# Fitting a nanobody to a Balneolales protein

The target was a regulator of ribonuclease activity B domain-containing protein from Balneolales, possibly just one domain of it. Its binding site combined two helical stretches, a strand and neighbouring loops.

Target sequence: MKAINDKGFYPDFGYRPAEPERPIVFYIELYEESSAYYLAARLQKEHWEVNVMPAGSCWILLAHALASPDQQTISDLCDYLSDLSEFYGGSFKRWELNSLS

Starting nanobody: QVQLVESGGGLVRPGGSLRLSCAASGSIPNVIFMGWYRQAPGKQRELVARIYPDDQPRYADSVKGRFTISRDNAKNAVYLQMNSLKPEDTAVYYCNALVNLRGFTYYWGQGTQVTVSS

Numbering runs sequentially along each chain, without an antibody scheme. Every structure and effect we will discuss came from computer prediction, and none was measured. Each mutant was made from, and compared with, the best binder up to that point, the working design.

## R to K at position 58, F to W at 104, T to K at 105

At first pass, these mutations seemed to hurt predicted binding badly. In CDR2, K58 kept a salt bridge to target D83 but lost the one to D79. In CDR3, W104 stayed against the target's strand and K105 paired with target E21, but the binder shifted and lost contacts with E46. We kept the starting design.

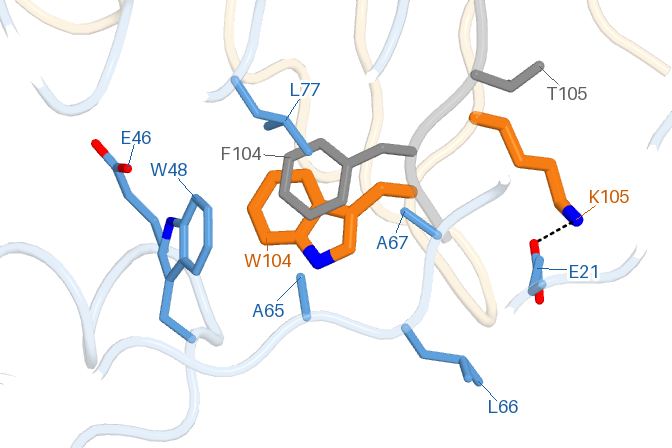
F to W at 104 and T to K at 105 near target E21, W48 and L66, with old side chains gray, new ones orange and target residues blue. The close-ups each come from a single predicted structure, whose polar contacts are dashed; the text counts only contacts that most of the models share.

## I to L at position 32, V to I at 99, F to W at 104

This mutant was predicted to bind more tightly, and became the working design. In CDR1, L32 preserved the packing against target E46 and Y80, while position 99 still made no lasting contact. The pose moved, and W104 added a backbone hydrogen bond to target S68 beside the one to L66. That fuller strand pairing may have helped.

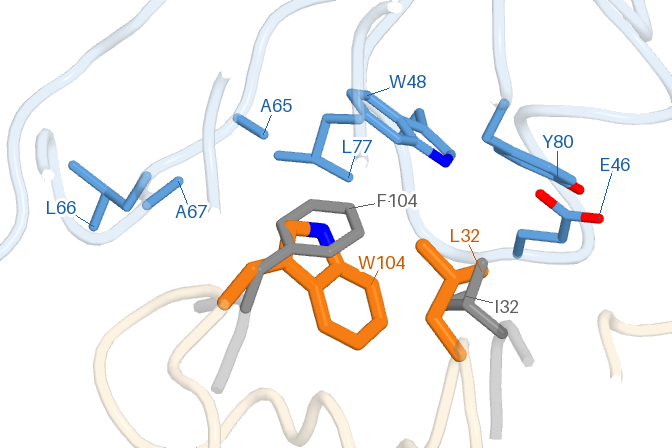
F to W at 104 and I to L at 32, with target E46, L66, A67 and Y80.

## R to L at position 50, R to Q at 102, Y to F at 106

With these in the sequence, expected affinity fell steeply, and no reliable pose emerged. R50 in CDR2 had formed a salt bridge with target D76, and Y106 in CDR3 had hydrogen-bonded to it. Leucine and phenylalanine could do neither, which probably mattered more than changing the peripheral R102.

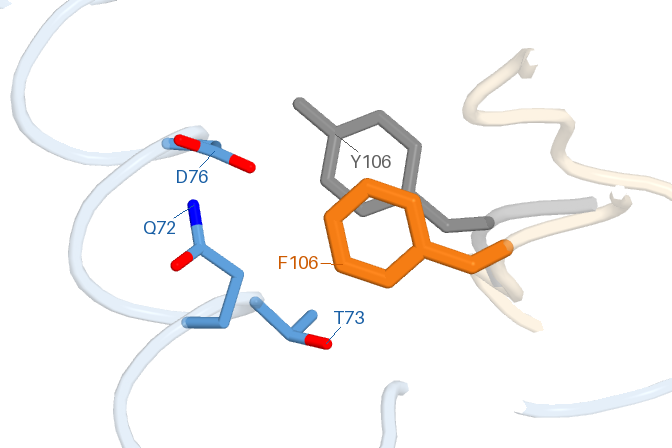
Y to F at 106, with target Q72, T73 and D76.

## P to K at position 29, T to R at 105, Y to N at 106

These mutations appeared to help modelled binding, and we carried them all forward. Threonine 105 had hydrogen-bonded to target E21. Arginine, longer and positively charged, made a salt bridge there and hydrogen-bonded to S68 and the E19 backbone. N106 kept the bond to target D76 and added T73, while position 29 stayed clear. The richer polar network plausibly explained the gain.

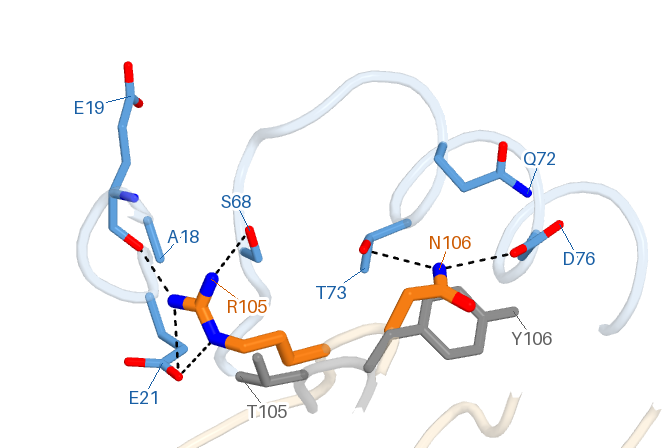
T to R at 105 and Y to N at 106, with target E19, E21, S68, T73 and D76.

## L to F at position 32, Y to D at 52, L to E at 98

This mutant was predicted to bind far less tightly than the working design, and could not be placed with confidence. L32 and Y52 had rested on target Y80, and L98 on target L77. Putting acids at 52 and 98 probably spoiled that packing, particularly on an already acidic helix.

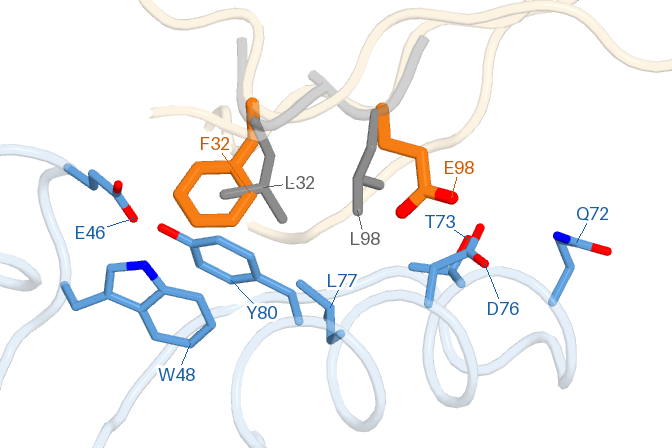
L to E at 98 and L to F at 32, laid onto the earlier pose near target D76, L77 and Y80.

## L to Y at position 98, G to V at 103, N to Y at 106

Here computed affinity dropped sharply, again without a dependable pose. All three CDR3 side chains grew: 98 beside target L77, 103 beside the strand, and 106 where asparagine had bonded to T73 and D76. Since tyrosine had fitted at 106 earlier, crowding at the other positions, or in combination, was a reasonable suspicion.

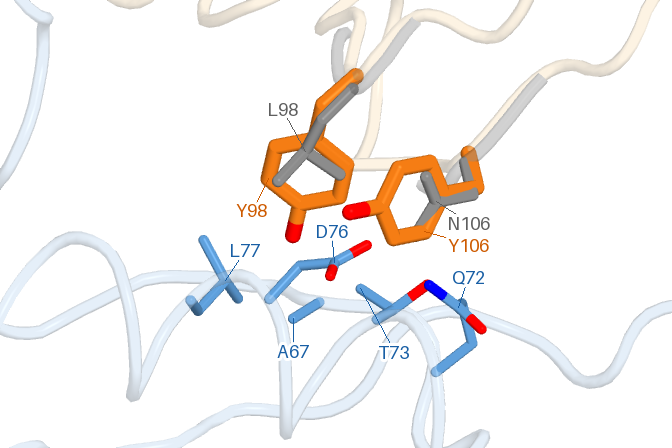
N to Y at 106 and L to Y at 98, laid onto the earlier pose near target T73, D76 and L77.

## N to Y at position 30, Q to K at 56, L to G at 101

These changes seemed to improve predicted binding, and the mutant became our working design. Asparagine 30 had touched target H47; tyrosine lay against E46 instead, and the binder's K29 took up H47. Positions 56 and 101 had no stable contact before or after. The binder's N100 gained a hydrogen bond to the target's E46 backbone, and framework W108 gained one to Q72. No single mutation could be credited.

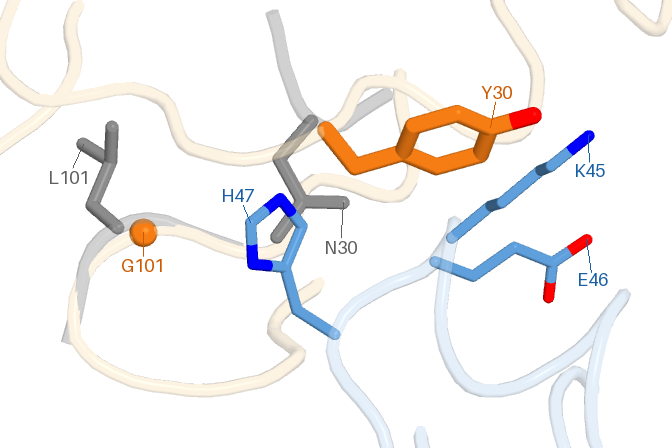
N to Y at 30 and L to G at 101, with target K45, E46 and H47.

## D to Q at position 54, R to K at 102, N to A at 106

This mutant was modelled as a weaker binder than the working design. Q54 and K102 only grazed the target. A106 retained a backbone bond to target T73 but gave up asparagine's side-chain hydrogen bonds at Q72, T73 and D76, the likeliest cost.

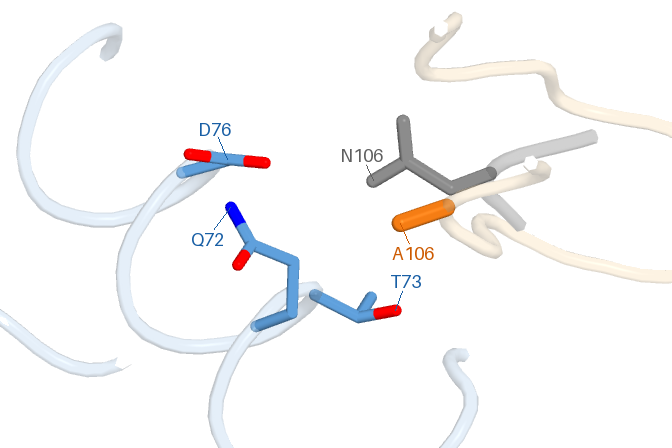
N to A at 106, with target Q72, T73 and D76.

## Y to W at position 52, W to V at 104, R to K at 105

Once these were in, expected affinity was much lower. W52 still lay on target Y80. V104 kept the backbone pairing but no longer reached target E46 or W48, and K105 held E21 while losing E19 and S68. Strand pairing and a positive charge were apparently not enough.

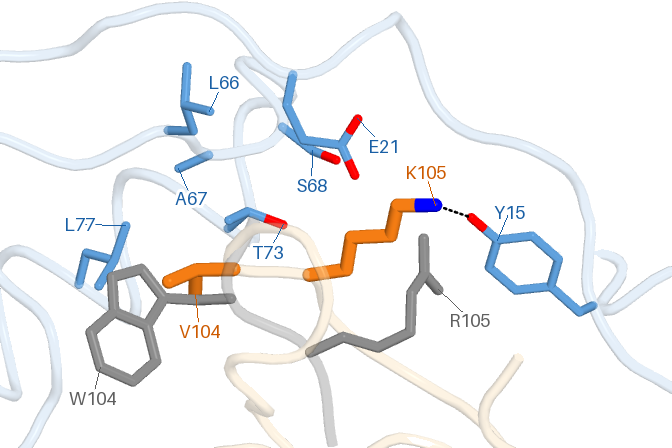
W to V at 104 and R to K at 105, with target E21, L66, S68 and L77.

## Y to K at position 30, R to Y at 102, R to V at 105

This combination looked very damaging to predicted binding. Position 30 moved from target E46 to H47, and Y102 remained marginal. V105 touched target E21, but a nonpolar side chain could replace neither arginine's salt bridge nor its hydrogen bonds.

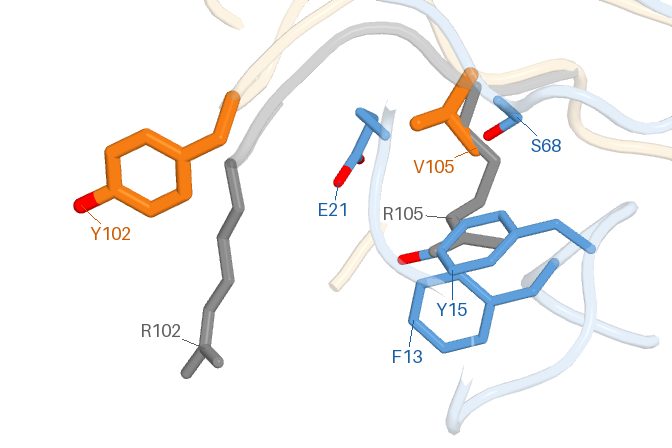
R to V at 105 and R to Y at 102 near target E21 and S68, with the old binder laid onto the new pose.

## L to M at position 32, F to Y at 33, R to G at 105

The model had this mutant binding far less tightly. M32 preserved the packing on target Y80, and Y33 even added a hydrogen bond to target D76. Glycine, however, erased the network around position 105. With little else lost, the missing arginine was the leading suspect.

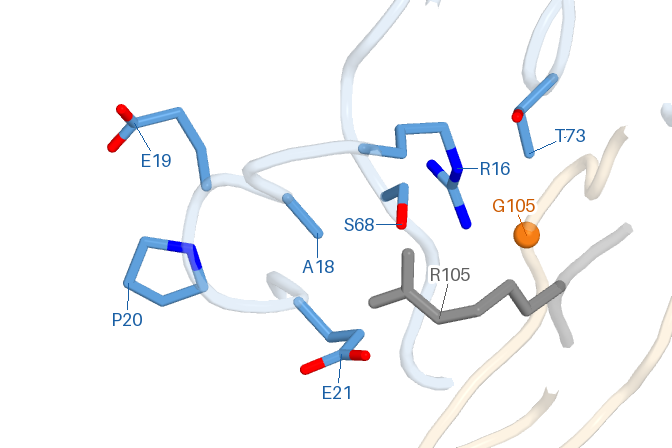
R to G at 105, with target E19, E21 and S68.

## N to S at position 100, R to Q at 105, Y to S at 107

With these CDR3 mutations, computed affinity was far lower. The shorter S100 lost the bond to the target's E46 backbone, and position 107 remained out of contact. Q105 only brushed target E21, S68 and T73, suggesting that a neutral polar group could not stand in for arginine.

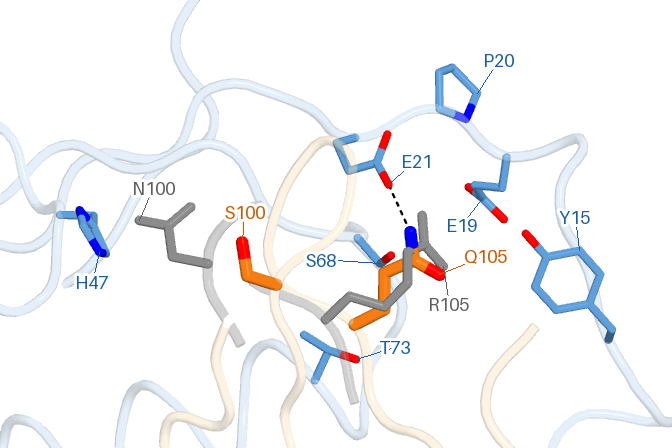
R to Q at 105 and N to S at 100, with target E21, H47 and S68.

## R to F at position 50, L to F at 98, R to I at 102

These mutations appeared to hurt modelled binding severely. F98 added target T73 to leucine's contacts with D76 and L77, and I102 stayed at the margin. F50 traded the salt bridge with target D76 for a touch on A3, probably leaving that acid less well compensated.

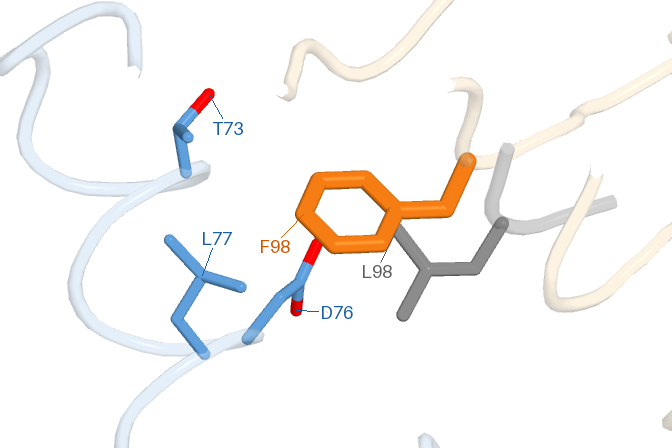
L to F at 98, with target T73, D76 and L77.

## L to T at position 32, N to I at 100, G to Y at 103

This mutant was predicted to hold the target much less tightly. T32 lost target Y80, and I100 could not hydrogen-bond to the E46 backbone. Y103 gained packing on target E21 and L66, but the pose shifted and neighbouring W104 lost its bond to S68. The added bulk may have disturbed the strand pairing.

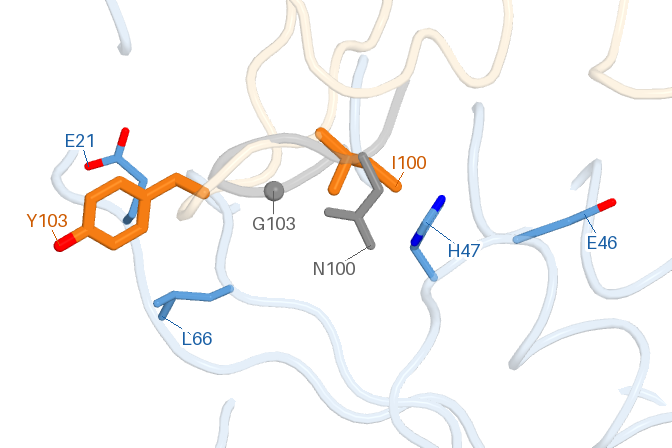
G to Y at 103 and N to I at 100, with target E21, E46, H47 and L66.

## L to I at position 98, W to D at 104, R to H at 105

Expected affinity plunged with these changes, and no trustworthy pose remained. Isoleucine was a modest change beside target L77. Aspartate, though, put a charge where tryptophan had met target W48, A67 and L77, while the shorter, mostly neutral histidine was unlikely to pair as well with E21.

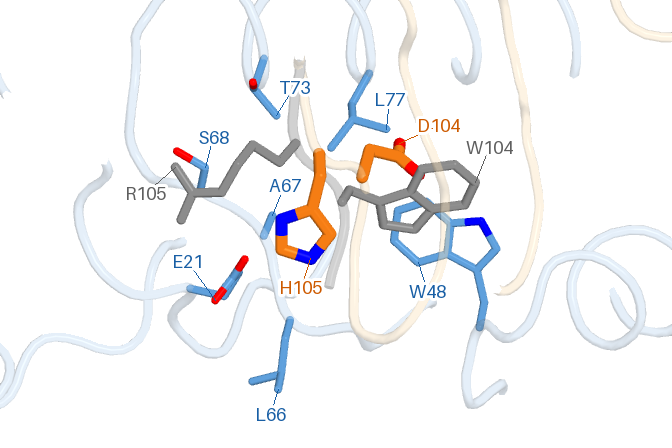
W to D at 104 and R to H at 105, laid onto the earlier pose near target E21, W48 and L77.

## Y to H at position 30, F to Y at 33, Y to E at 107

This set seemed to hurt predicted binding. H30 kept the packing on target E46, Y33 again hydrogen-bonded to D76, and E107 found no partner. Those contacts did not explain the decline, although elsewhere the binder's N100 and W104 both let go of target E46.

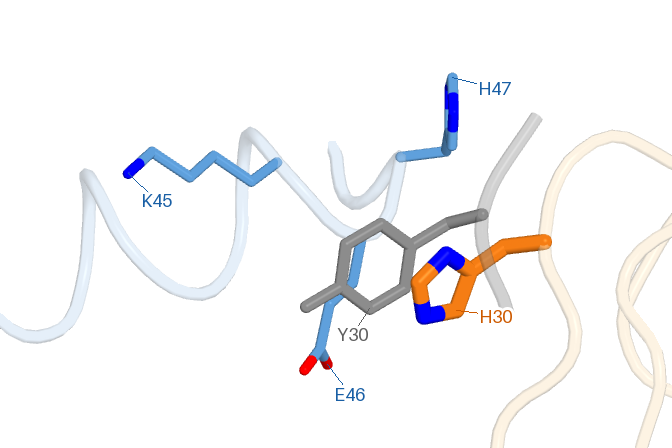
Y to H at 30, with target K45, E46 and H47.

## N to L at position 100, R to G at 102, N to S at 106

This mutant was computed to bind less tightly than the working design. L100 exchanged the bond to the target's E46 backbone for packing on H47, and G102 remained peripheral. S106 still bonded to target D76 but no longer to Q72. The thinner set of hydrogen bonds may have been responsible.

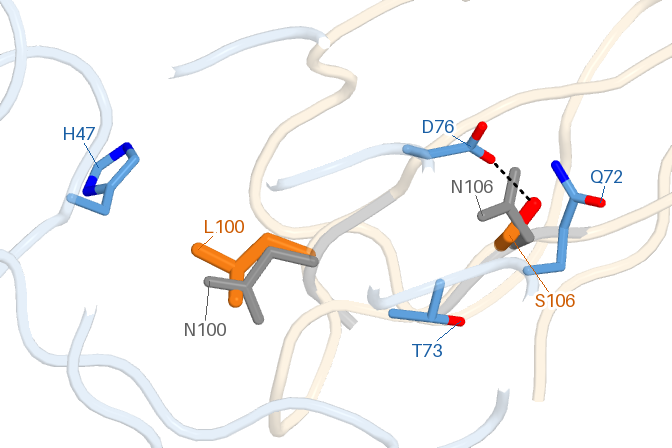
N to S at 106 and N to L at 100 near target H47, Q72 and D76, with the old binder laid onto the new pose.

## F to T at position 33, G to I at 103, N to I at 106

With these in place, modelled affinity was much lower. T33 lost the packing on target D76, and I106 lay against Q72, T73 and D76 without side-chain hydrogen bonds. I103 spread along the target's strand as the pose moved, but its extra packing apparently could not compensate.

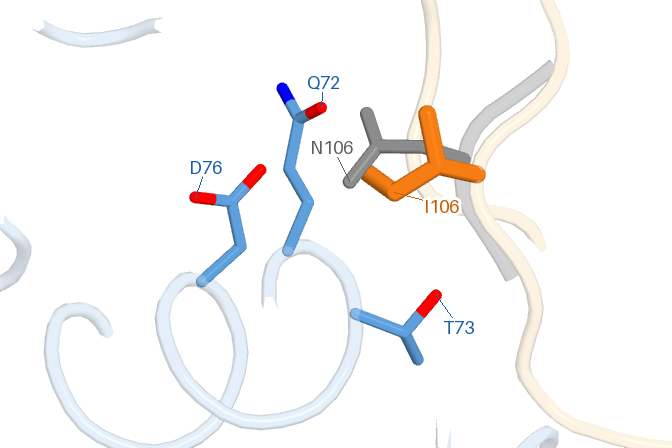
N to I at 106, with target Q72, T73 and D76.

## K to Y at position 29, L to F at 32, R to F at 50

These mutations seemed to cost a great deal of predicted binding. Y29 added a hydrogen bond to target H47, and F32 maintained the packing on Y80. F50 made no lasting contact, so the lost salt bridge with target D76 was again a likely cause.

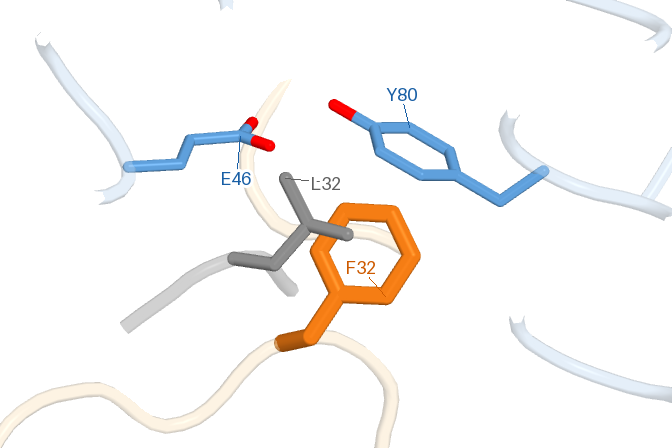
L to F at 32, with target E46 and Y80.

## What this target wanted

The best design overall was the working design that acquired Y30, K56 and G101. It was predicted to bind far better than the start, with a confidently modelled interface.

Final sequence: QVQLVESGGGLVRPGGSLRLSCAASGSIKYVLFMGWYRQAPGKQRELVARIYPDDKPRYADSVKGRFTISRDNAKNAVYLQMNSLKPEDTAVYYCNALINGRGWRNYWGQGTQVTVSS

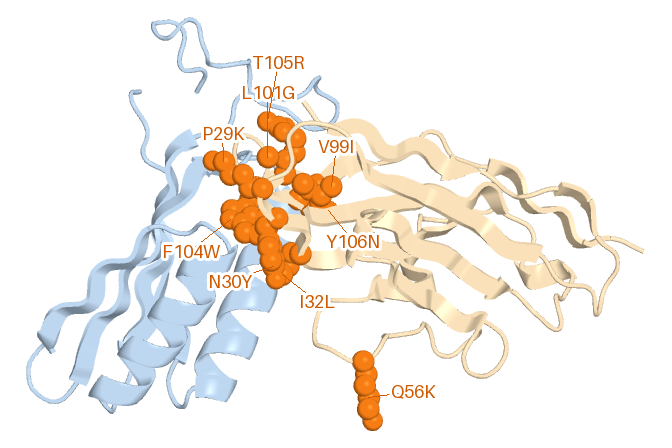
The final complex, with the target pale blue, the binder pale orange and side chains that differ from the start as orange spheres.

Because mutations always came in groups, our assignments to single positions remained inferences. The predictions favored arginine at two binder positions: R50 against target D76, and R105 against target E19, E21 and S68. They favored a large aromatic at 104, with its backbone paired to target L66 and S68 and its ring against W48, A67 and L77. Asparagine suited 106, bonding to target Q72, T73 and D76, and also 100, bonding to the E46 backbone.

Around that core, the models favored packing from L32 and Y52 on target Y80, F33 and L98 near D76, and K29 and Y30 on H47 and E46, with framework W108 meeting Q72.

They argued against replacing either key arginine, even with lysine at 105, against bulk at G103, and against acids at 52, 98 or 104. Extra packing did not rescue mutants that gave up the polar anchors.